# Designing a minibinder against a Paracoccaceae metallohydrolase

A histidine on a short helical turn, between a leucine and a pair of tryptophans further along the chain, marks the binding site on this target, a D-Ala-D-Ala carboxypeptidase family metallohydrolase from Paracoccaceae. The binder is a 68-residue minibinder with three helices.

Target sequence: MSRDPIRATYDDWRDFPLHLWRWPNFSPAELACNGTGALRIDPESLDKLQALRDRMGAPLVINSAYRSPLHNRRVGGAPASQHLQAKAFDIRLDGHDPHELEAAAREVGFTSFGRYHGPRYPAPFLHVDDRDAPAQWGNPWPRGEDDPQPAAPPAPDAAPPAPPHEVHGASVGKVSNPLKRKRA

Starting binder: MLTPLERSDRFRREKRRLLREGRSVPAGLWRRYFESSARIIEAEPISPEERQFRLQVLRGFAERLARR

The two are predicted to dock like this:
């Protein structure tokens, strides 16, 4: 059985064929499984993440993208997690208005959204994914007059961020390329 | 004579072998890998705009690795 090289699962992200890489603001390293370094790319979902980055005009810090089955189990991720299919991204809110980030993510075509914030999540983040059946969960983002809303269902897909010193492709390790950071 | 894809595959496998052995990848091997990857993009039947864009992406990646 022959597989499309861009969609193949690589045991080591360093083995991804770079001539197929078309996402200027992301690297295989930062999208690889935090626990194993394995990589899978869903090119349609990553196209959306790149479009989101373009719309926001500032870097997106990715806590988690692809999760290998072993790592997903270890971090308590759902068995049907979209991270297993490389269709999900956990995006930190650093430097972004969460309302704007989520609205832009909807506009670029992500179909599901999980909001992670509050005392349980001191480093808040937005989960986005490209699943067929749209879903939304988590408490509303705070804004001045946005007091508590009805409780949303718990987030089945998101896992806690990995410790910073053990994260593959952590944003801290991303290269600040001045040419890539120039504003449109 | 090896095609750009065959050359790129050889450099990629050598790079993977070194990494699996816990060894660093020499800068020259990275450079040859990027060069072979660029030749693949240049030969693809894609629009000039897409070609330019993908070559720019590849160059940015190479620049990030050069910083260490």
């Amino acid at each position: 059985m022959s597989r499309d090289p861009i969609r193949a699962t690589y045991d080591d992200w360093r083995d991804f064929p770079l001539h197929l890489w078309r996402w200027p603001n992301f690297s295989p390293a930062e999208l690889a499984c935090n626990g194993t370094g394995a990589l899978r790319i869903d090119p349609e979902s990553l196209d959306k993440l790149q479009a989101l980055r373009d719309r926001m005009g500032a870097p997106l810090v990715i806590n988690s993208a692809y999760r290998s089955p072993l790592h997903n189990r270890r971090v308590g991720g759902a068995p049907a997690s979209q991270h297993l299919q490389a269709k999900a991204f956990d995006i930190r809110l650093d430097g972004h208005d969460p309302h704007e980030l989520e609205a832009a993510a909807r506009e670029v075509g992500f179909t599901s959204f999980g909001r992670y914030h509050g005392p349980r999540y001191p480093a808040p983040f937005l989960h986005v994914d490209d699943r067929d059946a749209p879903a939304q969960w988590g408490n509303p983002w705070p804004r001045g007059e946005d007091d508590p809303q009805p409780a949303a269902p718990p987030a089945p897909d998101a896992a806690p961020p990995a410790p910073p010193h053990e994260v593959h492709g952590a944003s801290v390790g991303k290269v600040s390329n001045p040419l890539k950071r120039k504003r449109a | 004579m090896l095609t750009p894809l065959e050359r790129s595959d050889r450099f990629r496998r050598e790079k993977r072998r070194l990494l699996r052995e816990g060894r660093s990848v020499p800068a020259g091997l990275w450079r040859r890998y990027f060069e072979s990857s660029a030749r693949i993009i240049e030969a693809e039947p894609i629009s000039p705009e897409e070609r330019q864009f993908r070559l720019q992406v590849l160059r940015g990646f190479a620049e990030r690795l050069a910083r260490r």

All structures and binding outcomes here are computer predictions, not measurements. Each candidate is made from the baseline, the best design so far, and compared with it. Changes always refer to the binder.

## R16E/R54L

Arg16, on helix 1, forms a salt bridge with the target's Asp15, and Arg54, on helix 3, hydrogen-bonds to the backbone of the target's His19. The calculation disfavors this candidate and finds no reliable binding position for it. Glutamate would face a like charge, and leucine has no side-chain hydrogen-bond donor, so either change could be responsible.

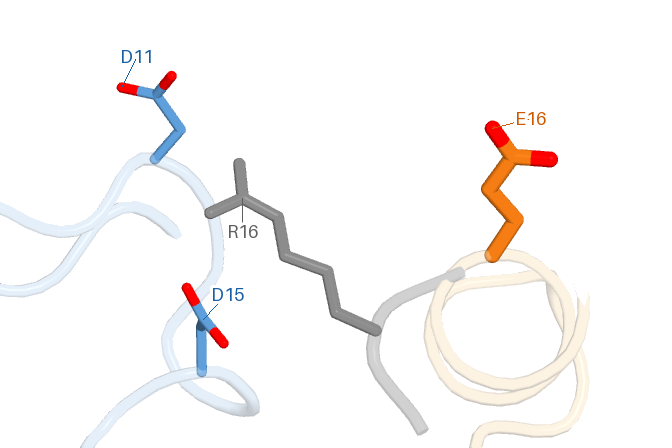
R16E beside the target's Asp11 and Asp15, with the old side chain gray, the new one orange and target residues blue. Only one of the repeated predictions is pictured each time, with dashes for its possible hydrogen bonds; the description keeps to bonds found in a majority of the models.

## I41E/E63L

Ile41, on helix 2, rests against the target's His19, while Glu63, on helix 3, has no stable contact. The pair is expected to reduce affinity, and the binder's placement becomes uncertain. A carboxylate may be a poor substitute for hydrocarbon against the histidine ring, though E63L could also contribute.

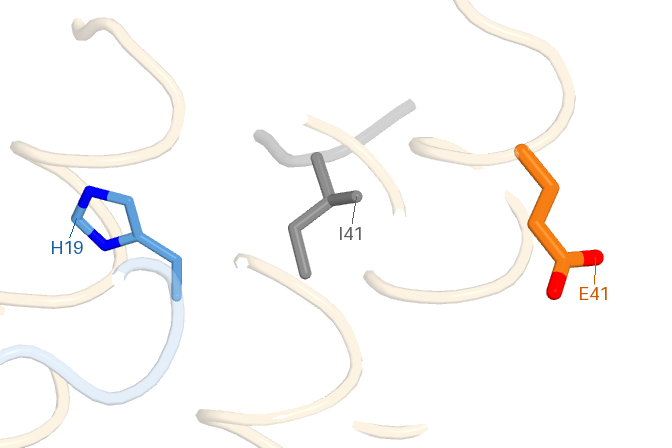
I41E beside the target's His19.

## L58G

Leu58, on helix 3, only grazes the target's Leu18. Glycine here is disfavored by the calculation, which yields no dependable complex. So light a contact hardly explains this. More likely, glycine weakens the helix or removes packing within the binder.

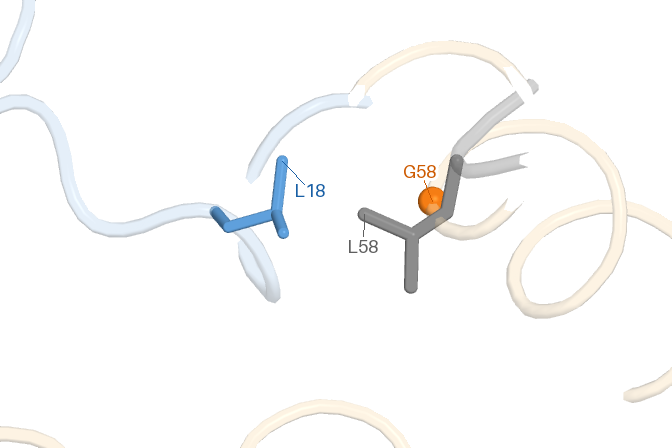
L58G beside the target's Leu18.

## R16N/I41N

Arg16 pairs with the target's Asp15, and Ile41 lies against its His19. With asparagine at both positions, affinity is expected to fall, and no clear binding mode emerges. The candidate gives up a positive charge and a hydrophobic surface together, and either loss may matter.

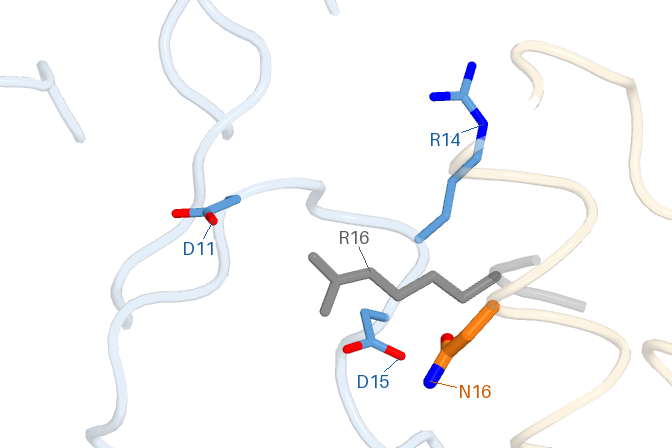
R16N near the target's Asp11, Arg14 and Asp15.

## S37H

Ser37, on helix 2, sits against the target's His19. The calculation disfavors the change and cannot place the binder with confidence. An imidazole ring probably needs more room than this close approach allows.

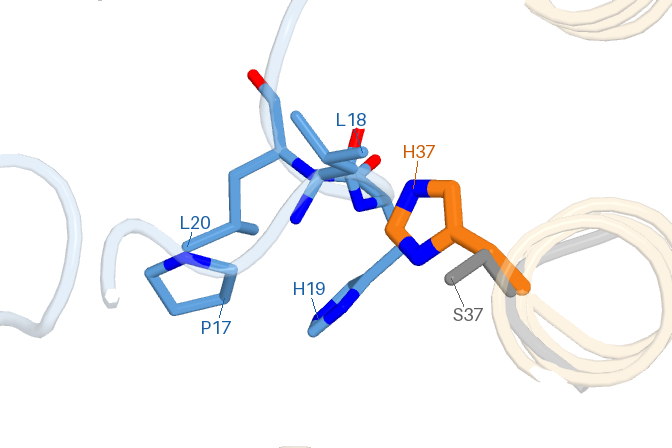
S37H near the target's Pro17, Leu18, His19 and Leu20.

## Y33F/I41V

Tyr33, on helix 2, hydrogen-bonds to the target backbone at Phe16 and Leu18 and leans on Leu18. Ile41 touches the target's His19. These changes are expected to reduce affinity, leaving no trustworthy pose. Both are conservative, but phenylalanine lacks the hydroxyl that can bond to a backbone, and valine has a shorter reach. Their effects cannot be separated.

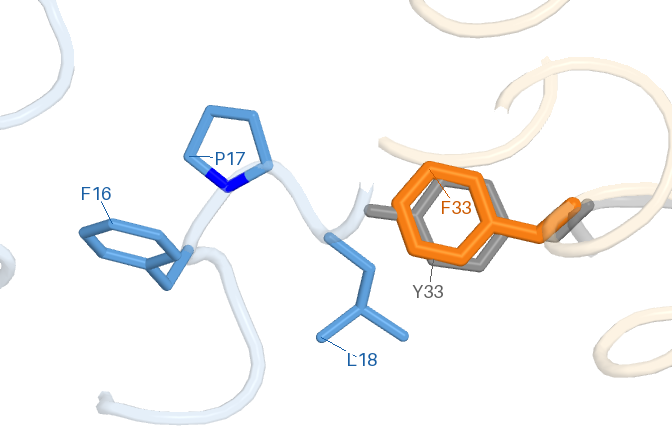
Y33F beside the target's Phe16, Pro17 and Leu18.

## W30V/I41L

Trp30, on helix 2, has no lasting target contact, whereas Ile41 meets the target's His19. This candidate is disfavored by the calculation, and its binding position is unresolved. Leucine may fit the histidine less well, or the large tryptophan may support the binder's own fold. The baseline is still the starting design.

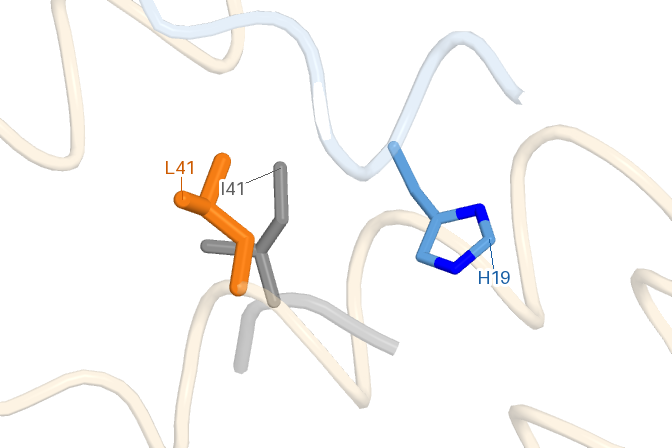
I41L beside the target's His19.

## L58K/R64N

On helix 3, Leu58 brushes the target's Leu18 and Arg64 brushes its Pro24. Lower affinity is expected for the pair, with no convincing complex. As with glycine, position 58 loses a hydrophobic side chain, which may be the common cause, although R64N is not tested alone.

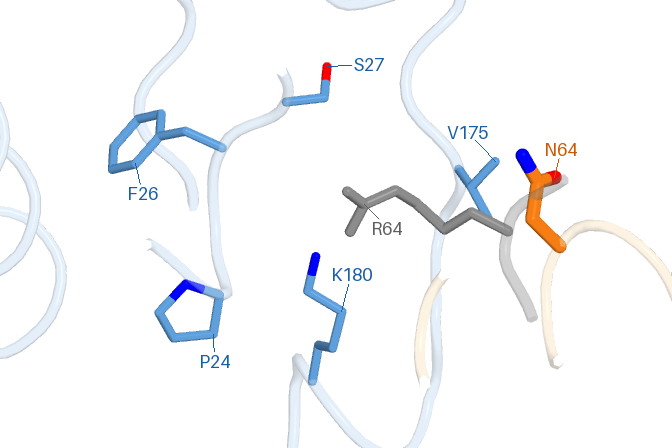
R64N near the target's Pro24, Phe26 and Ser27.

## L19A/F61N

Leu19, on helix 1, contacts the target's Arg14, and Phe61, on helix 3, covers its Leu18 and Ser27. The calculation strongly favors this candidate, which becomes the baseline.

Ala19 and Asn61 keep the same partners, but the binder shifts. Trp30 now packs against the target's Trp13, and Arg64 hydrogen-bonds to the target backbone at Pro24 and Phe26. Smaller side chains plausibly let the helices settle into a better fit, though neither change can be credited individually.

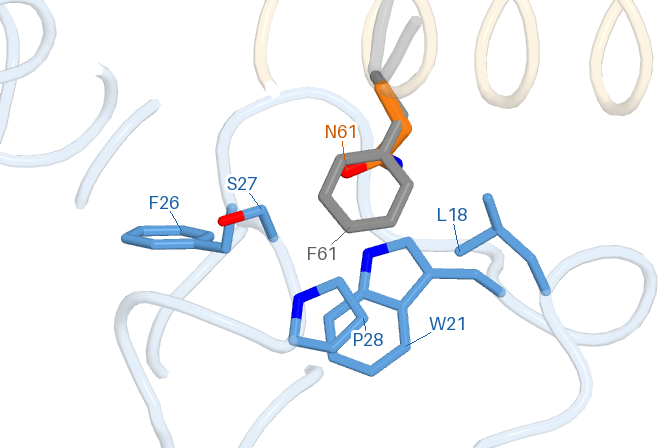
F61N among the target's Leu18, Trp21, Phe26, Ser27 and Pro28.

## S24R

Ser24 lies in a binder loop and makes no consistent target contact. Expected affinity is essentially unchanged with arginine, so the baseline stays. The longer side chain finds no partner either, which probably accounts for the indifference.

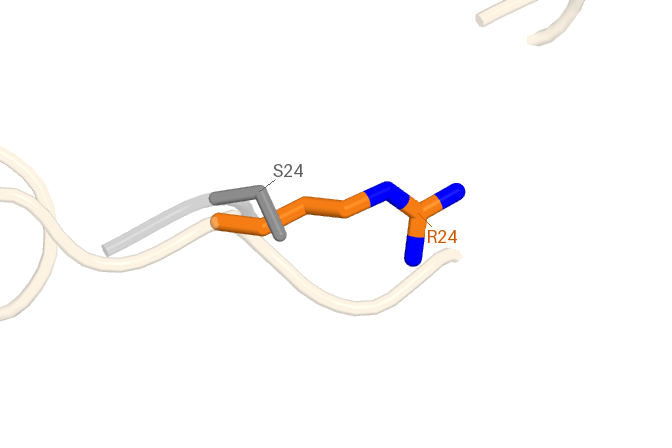
S24R, with no target residue close enough to be drawn.

## S36A

Ser36, on helix 2, has no regular contact with the target. Alanine is disfavored by the calculation. It also stays clear of the target, so the contacts offer no explanation.

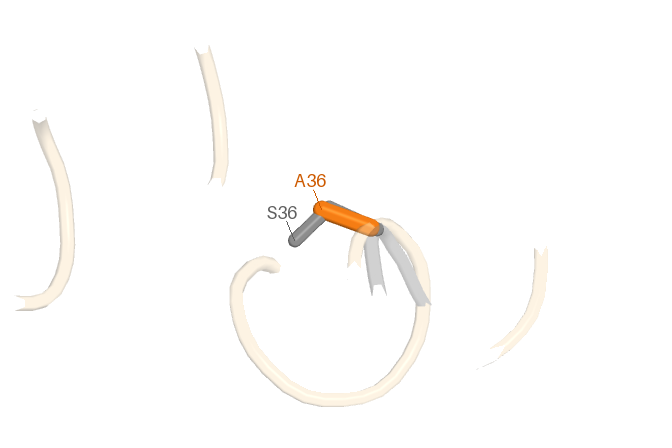
S36A, with no target residue within drawing range.

## S37H/F53M

Ser37 touches the target's His19, and Phe53, on helix 3, lies against its Pro24. A large drop in affinity is expected, and the binder no longer has a well-defined position. S37H was disfavored alone in the starting design, so crowding is again a likely cause. Losing an aromatic face against the proline may add to it.

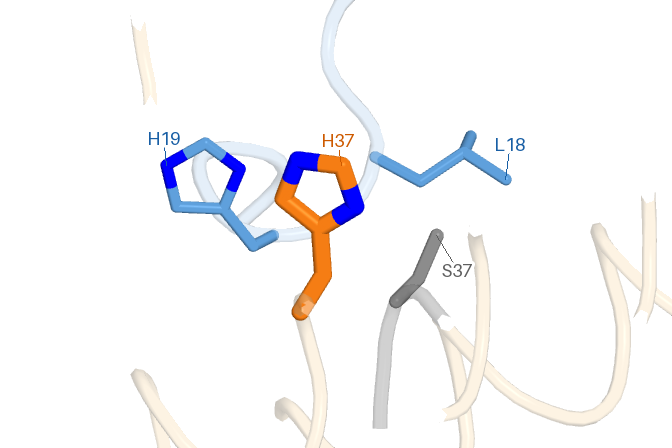
S37H beside the target's Leu18 and His19.

## R64K/R68H

Arg64 hydrogen-bonds to the target backbone at Pro24 and Phe26. Arg68, at the binder's C-terminus, packs against the target's Trp13 but lies near the like charge of its Arg14. The pair is expected to enhance affinity and is carried forward.

Lys64 only skims the target loop from Pro24 to Ser27, and His68 has no steady partner. Binder Leu65 gains contact with the target's Leu18, while Ala19 loses its contact with the target's Arg14. Relief of charge repulsion may outweigh the lost hydrogen bonds, but neither change is isolated.

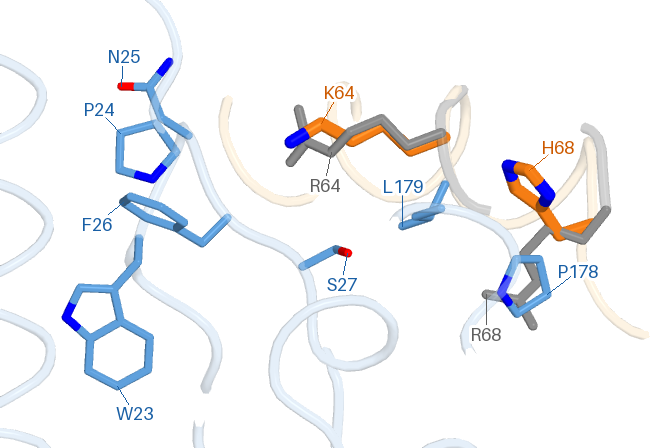
R64K and R68H, with the target's loop from Trp23 to Ser27.

## V57I

Val57, on helix 3, nestles against the target's Trp21, Arg22 and Pro24. Isoleucine is strongly disfavored by the calculation. It touches the same residues, so the contacts alone do not explain the result. The space may be too snug for an extra methyl group.

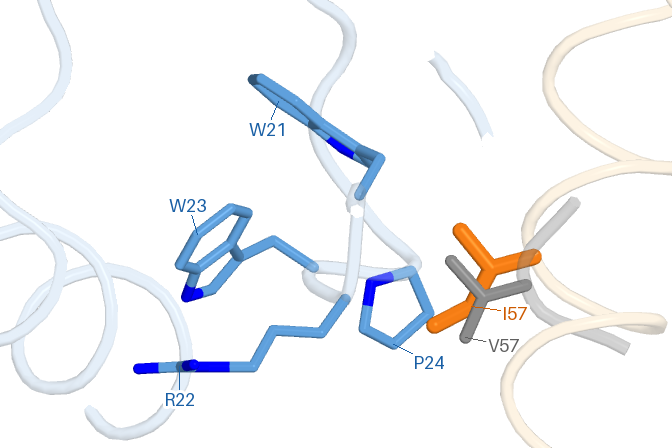
V57I against the target's Trp21, Arg22, Trp23 and Pro24.

## N61H

Asn61 contacts the target's Leu18 and Ser27. Histidine here is expected to reduce affinity sharply.

His61 keeps the target's Ser27 but trades Leu18 for Trp21. Elsewhere, binder Arg12 loses a salt bridge with the target's Asp15, and Lys15 and Trp30 stop packing against the target's Arg14, although Ala19 regains that contact. A ring at 61 may disturb how the whole binder sits, which would also fit the earlier gain when Phe61 and Leu19 were replaced.

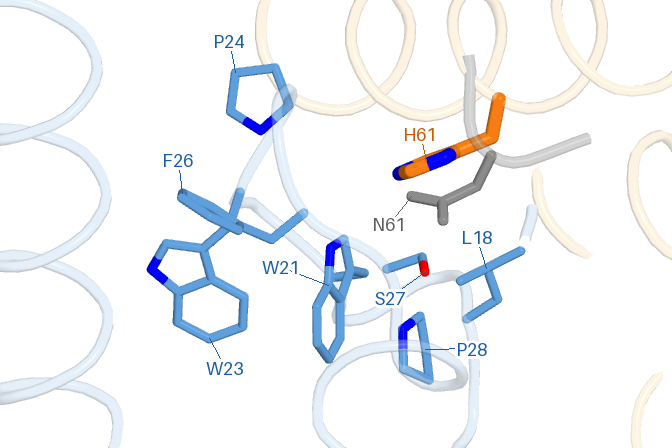
N61H near the target's Leu18, Trp21, Phe26 and Ser27.

## L5E/Y33K

Leu5, on helix 1, makes glancing contact with the target's His19. Tyr33 bonds to the target backbone at Phe16 and Leu18 and packs against Leu18. The calculation heavily disfavors this candidate and gives no credible pose. Both candidates that replace Tyr33 fare worse, suggesting that its ring and hydroxyl matter, though each carries a second change.

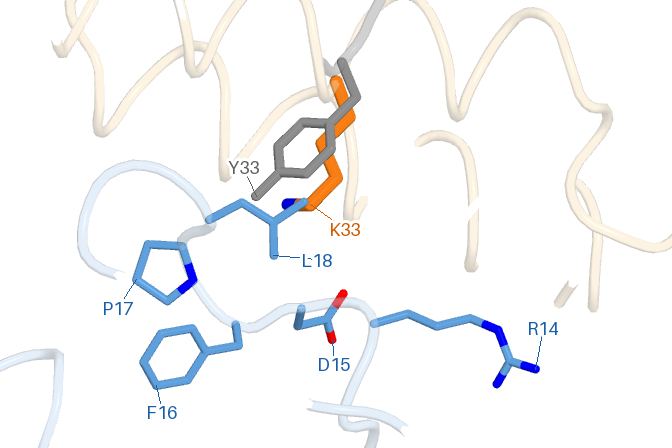
Y33K near the target's stretch from Arg14 to Leu18.

## K15M

Lys15, on helix 1, packs against the target's Arg14 and hydrogen-bonds to its backbone. Methionine is favored by the calculation and joins the baseline.

Met15 keeps the packing without the hydrogen bond. Ala19 returns to the target's Arg14, and Lys64 gains a hydrogen bond to the target's Asn25 backbone and a salt bridge with its Glu30. In exchange, the binder loses the Arg12 salt bridge to the target's Asp15, the Trp30 contact with Arg14 and the Leu65 contact with Leu18. Methionine probably suits the site because it can lie along the arginine without bringing a positive charge.

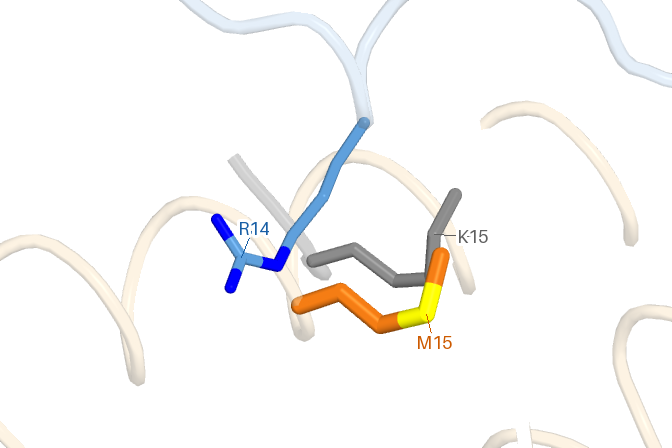
K15M beside the target's Arg14.

## R12M/V25Q

Arg12, on helix 1, hydrogen-bonds to the backbone of the target's Asp15 and packs against Asp15 and Pro17. Val25, in a binder loop, lightly touches the target's Arg14. Affinity is expected to fall greatly.

The binder adopts a different pose, in which Met12 just reaches the target's Pro79 and Gln25 has no stable contact. Arg12 may help anchor helix 1 at the original site, but V25Q could share the responsibility.

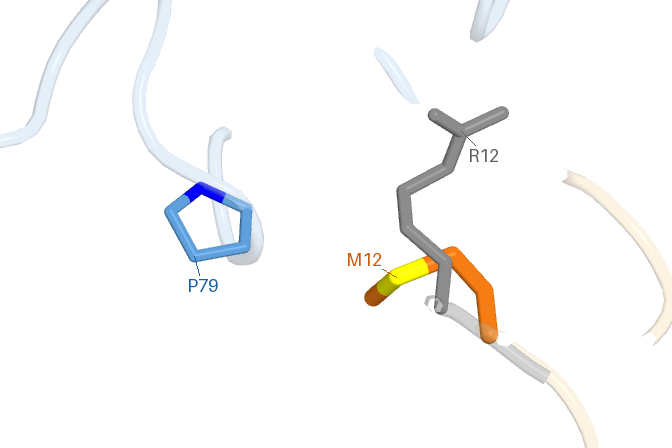
R12M with the target's Pro79.

## The resulting design

The best design carries K15M/L19A/F61N/R64K/R68H. The calculation strongly favors it over the start and models its interface with confidence.

Final binder: MLTPLERSDRFRREMRRLAREGRSVPAGLWRRYFESSARIIEAEPISPEERQFRLQVLRGNAEKLARH

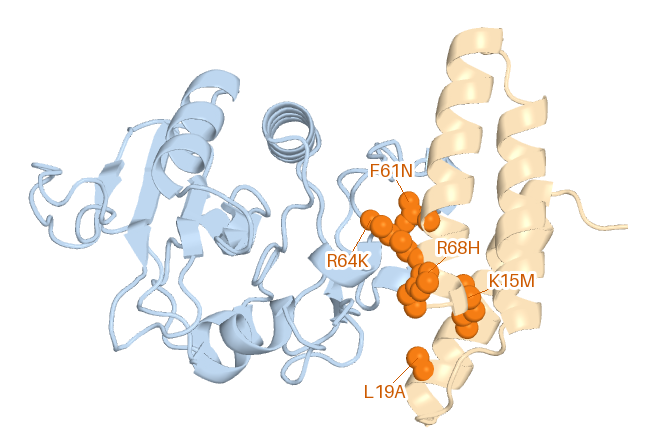
The final complex, with the target pale blue, the binder pale orange and side chains that differ from the start as orange spheres.

## What the predictions favor at this site

On helix 1, the predictions favor matching the target's charges. Arg16 forms salt bridges with the target's Asp11 and Asp15, and Arg12 bonds to the Asp15 backbone. Around the target's Arg14 they favor uncharged packing, supplied by Met15 and Ala19.

On helix 2, Tyr33 bonds to the target backbone and joins Phe34 against the target's Leu18, while Trp30 meets its Trp13. The target's His19 is held by a small Ser37, hydrophobic Ile40 and Ile41, and a backbone hydrogen bond from Arg54 on helix 3. The evidence for keeping Arg12, Arg16, Tyr33, Ile41 and Arg54 comes only from paired changes.

On helix 3, close fit appears to count for more than bulk. Phe53 and a compact Val57 meet the target's Pro24, Leu58 and a small polar Asn61 meet its Leu18, and Lys64 reaches its Asn25 and Glu30.

The predictions argue against histidine at 37 or 61, isoleucine at 57, glycine at 58 and, for unclear reasons, alanine at 36. They also suggest keeping positive side chains away from the target's Arg14.